# Side-chain swaps in a minibinder against the ACB domain of human GCP60

The binder covers a mostly helical surface on the ACB domain of human Golgi resident protein GCP60. Hydrophobic side chains from a loop and the adjoining helix lie beside a group of basic residues, with acidic and aromatic residues nearby.

Target sequence: LEELYGLALRFFKEKDGKAFHPTYEEKLKLVALHKQVLMGPYNPDTCPEVGFFDVLGNDRRREWAALGNMSKEDAMVEFVKLLNRCCHLFST

Starting binder, 85 residues: SEEEAEELFDFLRNYQVPYFDDYVREYEELFGDEDEGELSEEEEEYLIESFARETMEALAKRYGKKALNYRDDFLSFLKEYVKNQ

Structure prediction before any mutation:
Amino acid sequence: LEELYGLALRFFKEKDGKAFHPTYEEKLKLVALHKQVLMGPYNPDTCPEVGFFDVLGNDRRREWAALGNMSKEDAMVEFVKLLNRCCHLFST
Amino acid sequence: SEEEAEELFDFLRNYQVPYFDDYVREYEELFGDEDEGELSEEEEEYLIESFARETMEALAKRYGKKALNYRDDFLSFLKEYVKNQ
């Protein structure tokens, strides 16, 4: 699983804006899932404040918080599934 | 009106463009290697374009699709900001 996730993450980083064009909402979810993998669930008590006018930062925080207590492994699976839905080129 | 456009441009320039710095920091946190010190020109161009696109979508969500008409103006303000860093 971790090897597949690493390939998916590399594809996202390298192809976004080029061959890969997720919608705004899809990209918010991909970023949130990757954040869940790296840092675990959103914790409002420990996370830095997002600026009042930071519209993108607030959307990102909202998406990360919406994942709740999703496990690292489930977040990896969901990231790969969403990436495949957005772009058939990654899927083999 | 001209007055409304000026107020919107000031909002974009003064209250949206500076969040690019936070966007870059988060990008490095999520996708960067700890020992990498500098963004490539290619990465910077990607970050400029993606930040502009995503911010315009976030604004459109809040204020309506007319916000998207100002993407090119926002991109200009952002490029000026980055150049003056």

All structures and binding outcomes here are computational estimates, and none has been measured.

The binder meets the target through helices 1 and 2. Each step applies swaps to the reference, the best design up to that point, and is compared with it. Target residues are labelled as such, and all others belong to the binder.

## Step 1: Y15->K, R25->E, T55->S

Predicted binding is essentially unchanged by these swaps, and the starting design remains the reference. On helix 1, K15 rests against target F53 as the tyrosine did, plausibly through its aliphatic stem. Position 25 has no persistent target contact in either form, and position 55, on helix 2, still only grazes target V55 and L56.

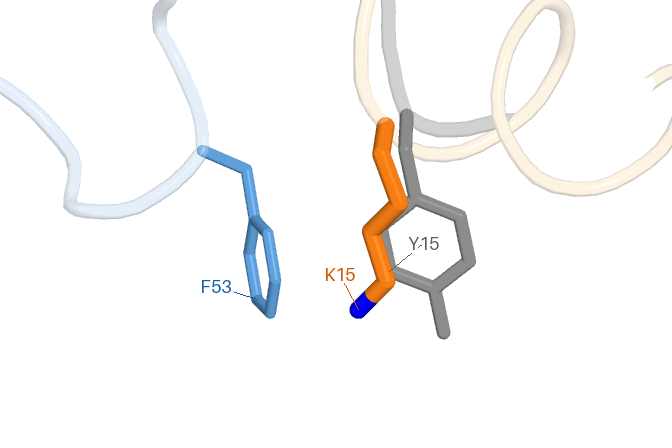
Y15->K beside target F53, with the old side chain in gray, the new one in orange and the target in blue. These views use one predicted model apiece and draw its polar contacts as dashes; the discussion ignores those that don't recur across predictions.

## Step 2: Y27->I, A58->I, R62->N

This variant scores far below the reference. On helix 2, R62 lies against target V55, hydrogen-bonds to its backbone and forms a salt bridge with target D59. N62 does none of this, a loss that may outweigh relief from the nearby positive charge of target R62. The bulkier I58 adds contact with target Y24 and L56, while I27 loses a marginal contact with target K13.

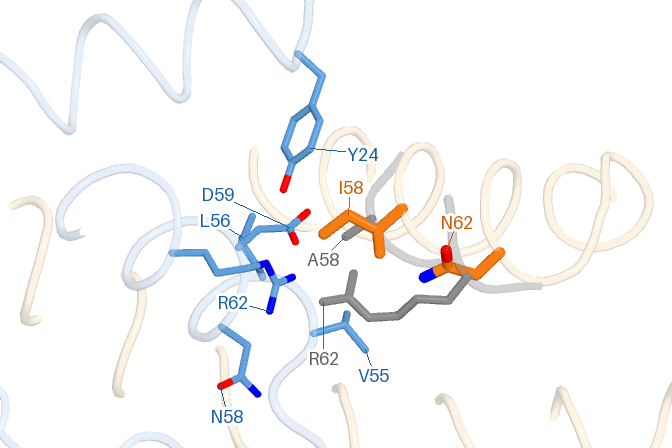
A58->I and R62->N near target Y24, V55, L56 and D59.

## Step 3: E29->V, E54->W

The pair is predicted to destabilize the complex. E54, on helix 2, forms salt bridges with target K27 and R60. Tryptophan reaches further, to target L28 and V31, but cannot pair with either charge, suggesting that extra nonpolar contact is a poor substitute here. V29 keeps the contact that glutamate made with target M39.

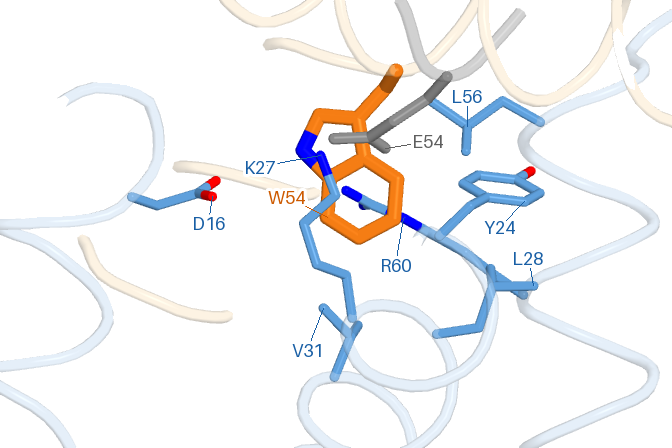
E54->W among target Y24, K27, L28, V31, L56 and R60.

## Step 4: Y15->K, E44->R

This design is predicted to bind better and becomes the reference, carrying both swaps forward. K15 retains contact with target F53, and position 44, on helix 2, makes no lasting target contact before or after. The contacts do not explain the gain. Y15->K was also part of the neutral step 1, but neither step isolates it.

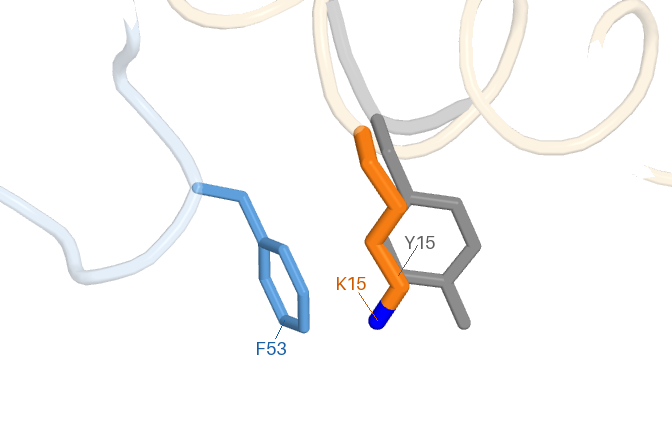
Y15->K next to target F53.

## Step 5: K15->Y, Q16->F, A58->Y

The predicted effect is strongly negative. On helix 1, Q16 hydrogen-bonds to the backbone of target F53; phenylalanine has no polar side-chain group and meets target V55 instead. Y58 keeps contact with target V55 but loses target Y24, which alanine reaches in this reference. Y15 still touches target F53. The missing hydrogen bond and the bulk at position 58 are both plausible causes.

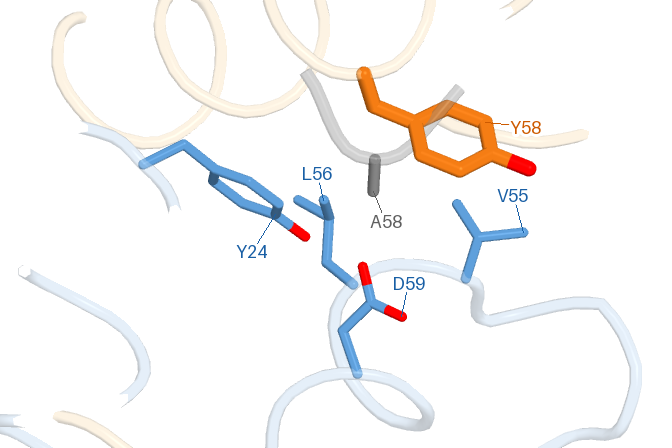
A58->Y with target Y24, V55, L56 and D59.

## Step 6: F51->I, E54->L

Predicted binding is sharply reduced. In the reference, both helix 2 residues contact target L56, and E54 pairs with target K27 and R60. The variant cannot be placed reliably on the target, so its contacts are unknown. Leucine cannot form salt bridges, which fits step 3, although losing the ring at position 51 may also matter.

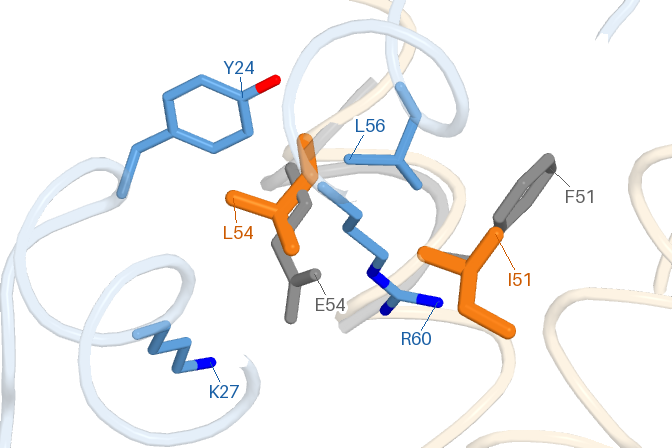
E54->L and F51->I with target Y24, K27, L56 and R60.

## Step 7: Y46->E, K61->Y

With these helix 2 swaps, the design is predicted to bind worse. K61 touches target Y24 and pairs with target E25 and D59, whereas Y61 finds no stable partner. E46 trades hydrogen bonds to target D16 and K27 for a salt bridge with target K18, which E42 no longer holds. Either set of lost polar contacts could account for the decline.

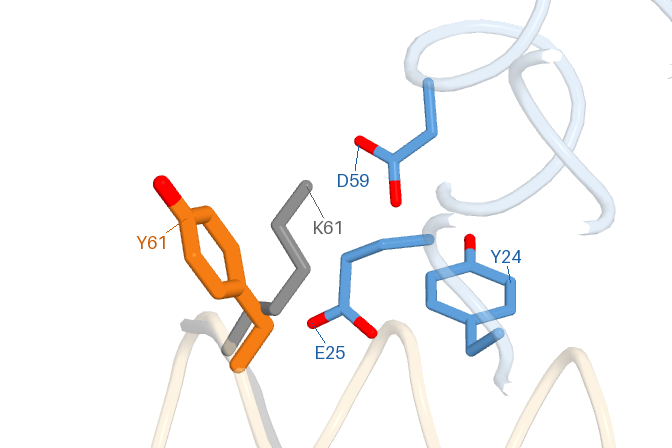
K61->Y near target Y24, E25 and D59.

## Step 8: L30->Y, R53->H

The variant scores about level with the reference and is not adopted. On helix 1, Y30 preserves the backbone hydrogen bond to target H34 and the contact with target K35, while its packing shifts from target H34 to target L38 and M39. H53 removes a positive charge near target K27. Both positions appear tolerant, though opposing effects could cancel.

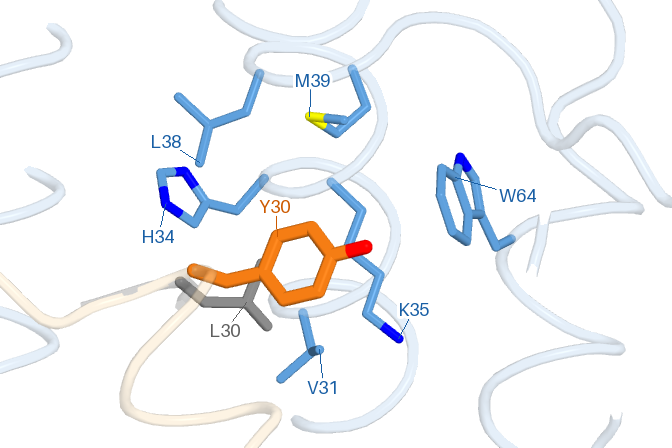
L30->Y among target H34, K35, L38 and M39.

## Step 9: Y19->G, G32->M, T55->S

Together these swaps are predicted to destabilize the complex severely. Y19, on helix 1, lies across target loop residues G51, F53 and D54, whereas glycine only brushes target D54. F11, K15 and Q16 also lose their contacts with target F53, so the ring may help seat this whole stretch. The loop residue M32 and helix 2 residue S55 make only marginal contacts.

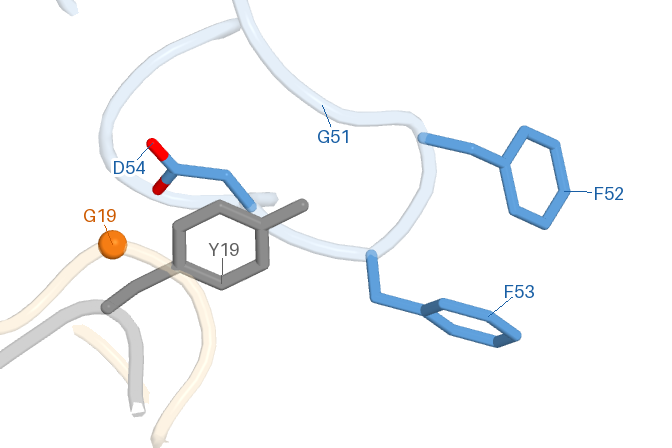
Y19->G beside target G51, F52, F53 and D54.

## Step 10: L30->E, T55->S, E57->H

Here the predicted effect is negative. E30 gains salt bridges with target K35 and R60, but no longer nestles against target H34. Meanwhile E54 and Y23 lose their interactions with target R60, so the new carboxylate may compete for an arginine that is already engaged. H57 maintains contact with target Y24, and S55 remains peripheral.

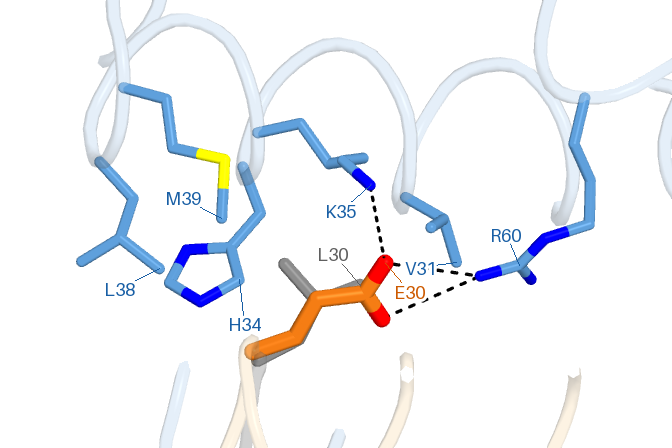
L30->E near target H34, K35 and R60.

## Step 11: K15->W, A58->K

The resulting design is predicted to bind much worse. K58 adds a salt bridge with target D59, yet neighbouring L59 loses contact with target V55, and K61 with target Y24. W15 stays against target F53. As in steps 2 and 5, a larger residue at position 58 accompanies a large drop, perhaps because helix 2 has little room there.

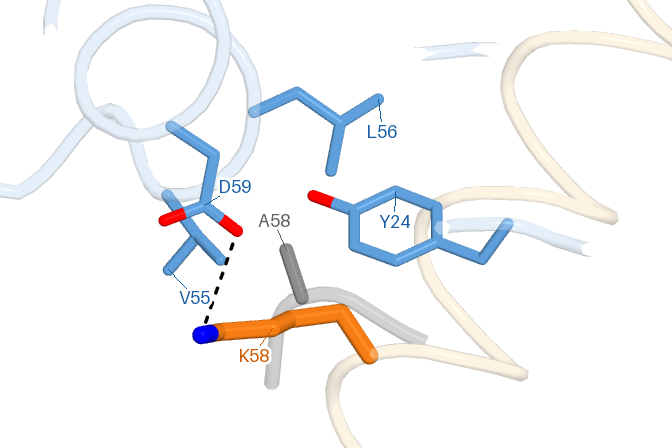
A58->K with target Y24, V55, L56 and D59.

## Step 12: Y19->N, F51->V, R62->N

This combination scores far below the reference. N19 retains target F53 but loses target G51 and D54, and V51 scarcely reaches target L56. N62 touches target V55 without arginine's backbone hydrogen bond or its salt bridge to target D59. Target F52 and F53 now meet residues nearer the start of helix 1, suggesting that the smaller side chains let the interface shift.

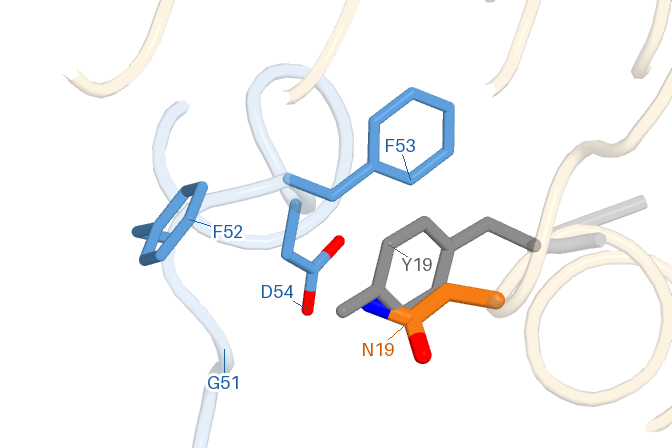
Y19->N beside target G51, F52, F53 and D54.

## Step 13: K15->E, E26->D, K61->R

Predicted binding is reduced. On helix 1, E15 largely withdraws from target F53, and the shorter D26 pairs with target K35 but no longer with target R60. R61 keeps the salt bridge to target D59 and loses that to target E25. Side-chain length and shape may therefore matter even when charge is conserved.

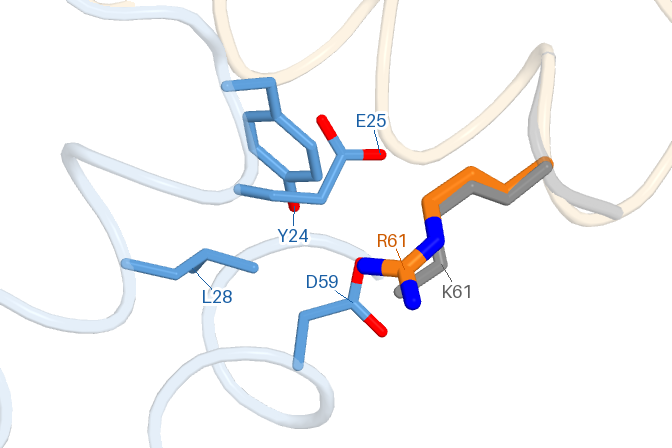
K61->R near target Y24, E25, L28 and D59.

## Step 14: L8->F, R13->M, G32->M

These swaps are predicted to stabilize the complex, and all three enter the reference. Positions 8 and 13, on helix 1, have no persistent target contact in either form, and M32 only grazes target K13. Elsewhere, Q16 gains a hydrogen bond to the backbone of target V55 and E36 pairs with target K13, while F11, E29 and K61 lose some packing. The benefit may be indirect and cannot be assigned to one swap.

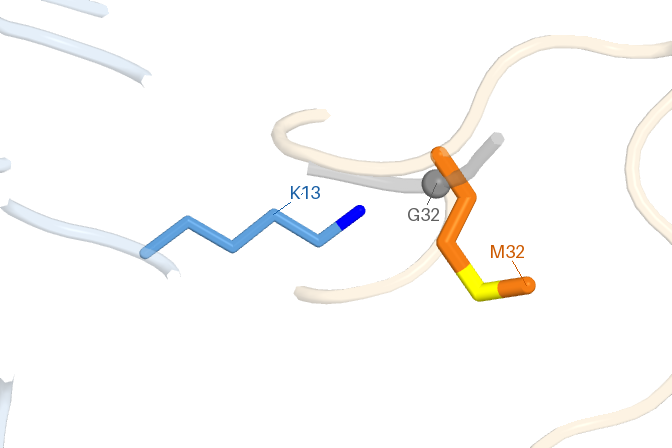
G32->M next to target K13.

## Step 15: Q16->M, A58->E, L59->W

The predicted effect is negative and large. In the reference, all three residues contact target V55, with Q16 also hydrogen-bonding to the target backbone. No reliable arrangement of the new complex emerges. Crowding around target V55 and loss of the glutamine amide are possible explanations, but there are no new contacts to check them against.

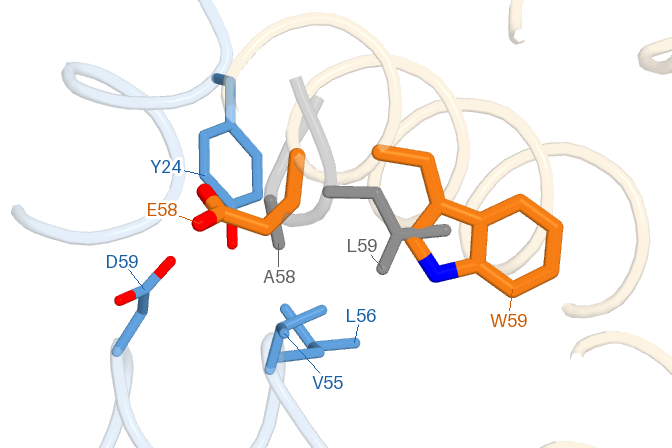
A58->E and L59->W with target Y24, V55, L56 and D59.

## Step 16: Q16->I, T55->G

This variant is predicted to bind far worse. I16 touches target F53 but cannot reproduce glutamine's hydrogen bonds to the backbone of target F53 and V55. G55 gives up slight contact with target V55 and L56 and may loosen helix 2. Consistent with that, F51 leaves target L56 and R62 loses its hydrogen bond to target V55.

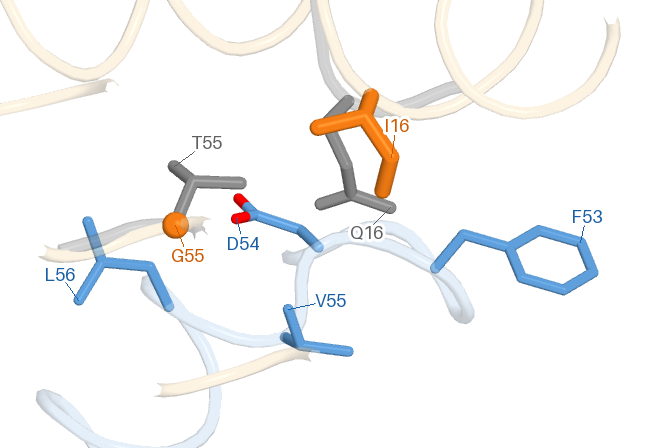
Q16->I and T55->G near target F53, D54, V55 and L56.

## Step 17: D10->N, V17->L, F77->M

Predicted binding is improved, and the three swaps are retained. Positions 10 and 17, on helix 1, and 77, on helix 3, lack sustained target contact both before and after. F11 regains contact with target F53. A change in the binder's own packing is possible, but the contacts leave the cause unresolved.

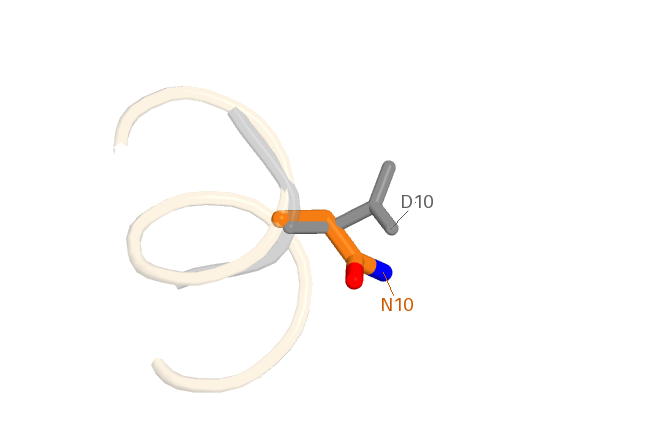
D10->N, with no target residue close enough to be drawn.

## The final design

The best design overall is that of step 17, which scores far above the start. It carries L8->F, D10->N, R13->M, Y15->K, V17->L, G32->M, E44->R and F77->M. Among these, only K15 makes a persistent target contact, so the predicted gain seems to come largely from around an existing interface.

Final sequence: SEEEAEEFFNFLMNKQLPYFDDYVREYEELFMDEDEGELSEEEREYLIESFARETMEALAKRYGKKALNYRDDFLSMLKEYVKNQ

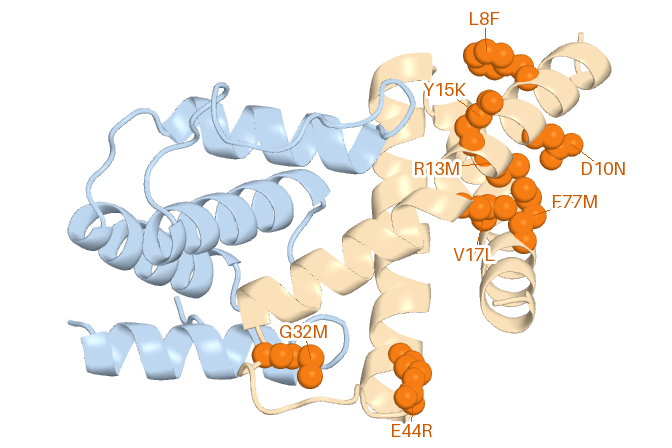
The final complex, with the target in pale blue, the binder in pale orange and side chains that differ from the start as orange spheres.

## What this target wants from a binder

Because the swaps come in groups, preferences at single positions are inferences. Around target F53, V55 and L56, the predictions favor aromatic residues at binder positions 19 and 51, a small alanine at 58, and side chains that hydrogen-bond to the target backbone, namely Q16 and R62. F11, Y23, L30, F31 and L59 supply further nonpolar contact, although F11, Y23 and F31 are never varied.

The predictions also favor complementary charges with enough reach: E26 for target K35 and R60, E54 for target K27 and R60, K61 for target E25 and D59, and R62 for target D59. Y46 adds hydrogen bonds to target D16 and K27.

They disfavor designs that enlarge position 58, shrink 19 or 51, put hydrophobic residues at 16 or 54, or remove the positive charge at 61 or 62. A new salt bridge, as at positions 30, 46 and 58, brings no net predicted gain in variants that also lose established contacts.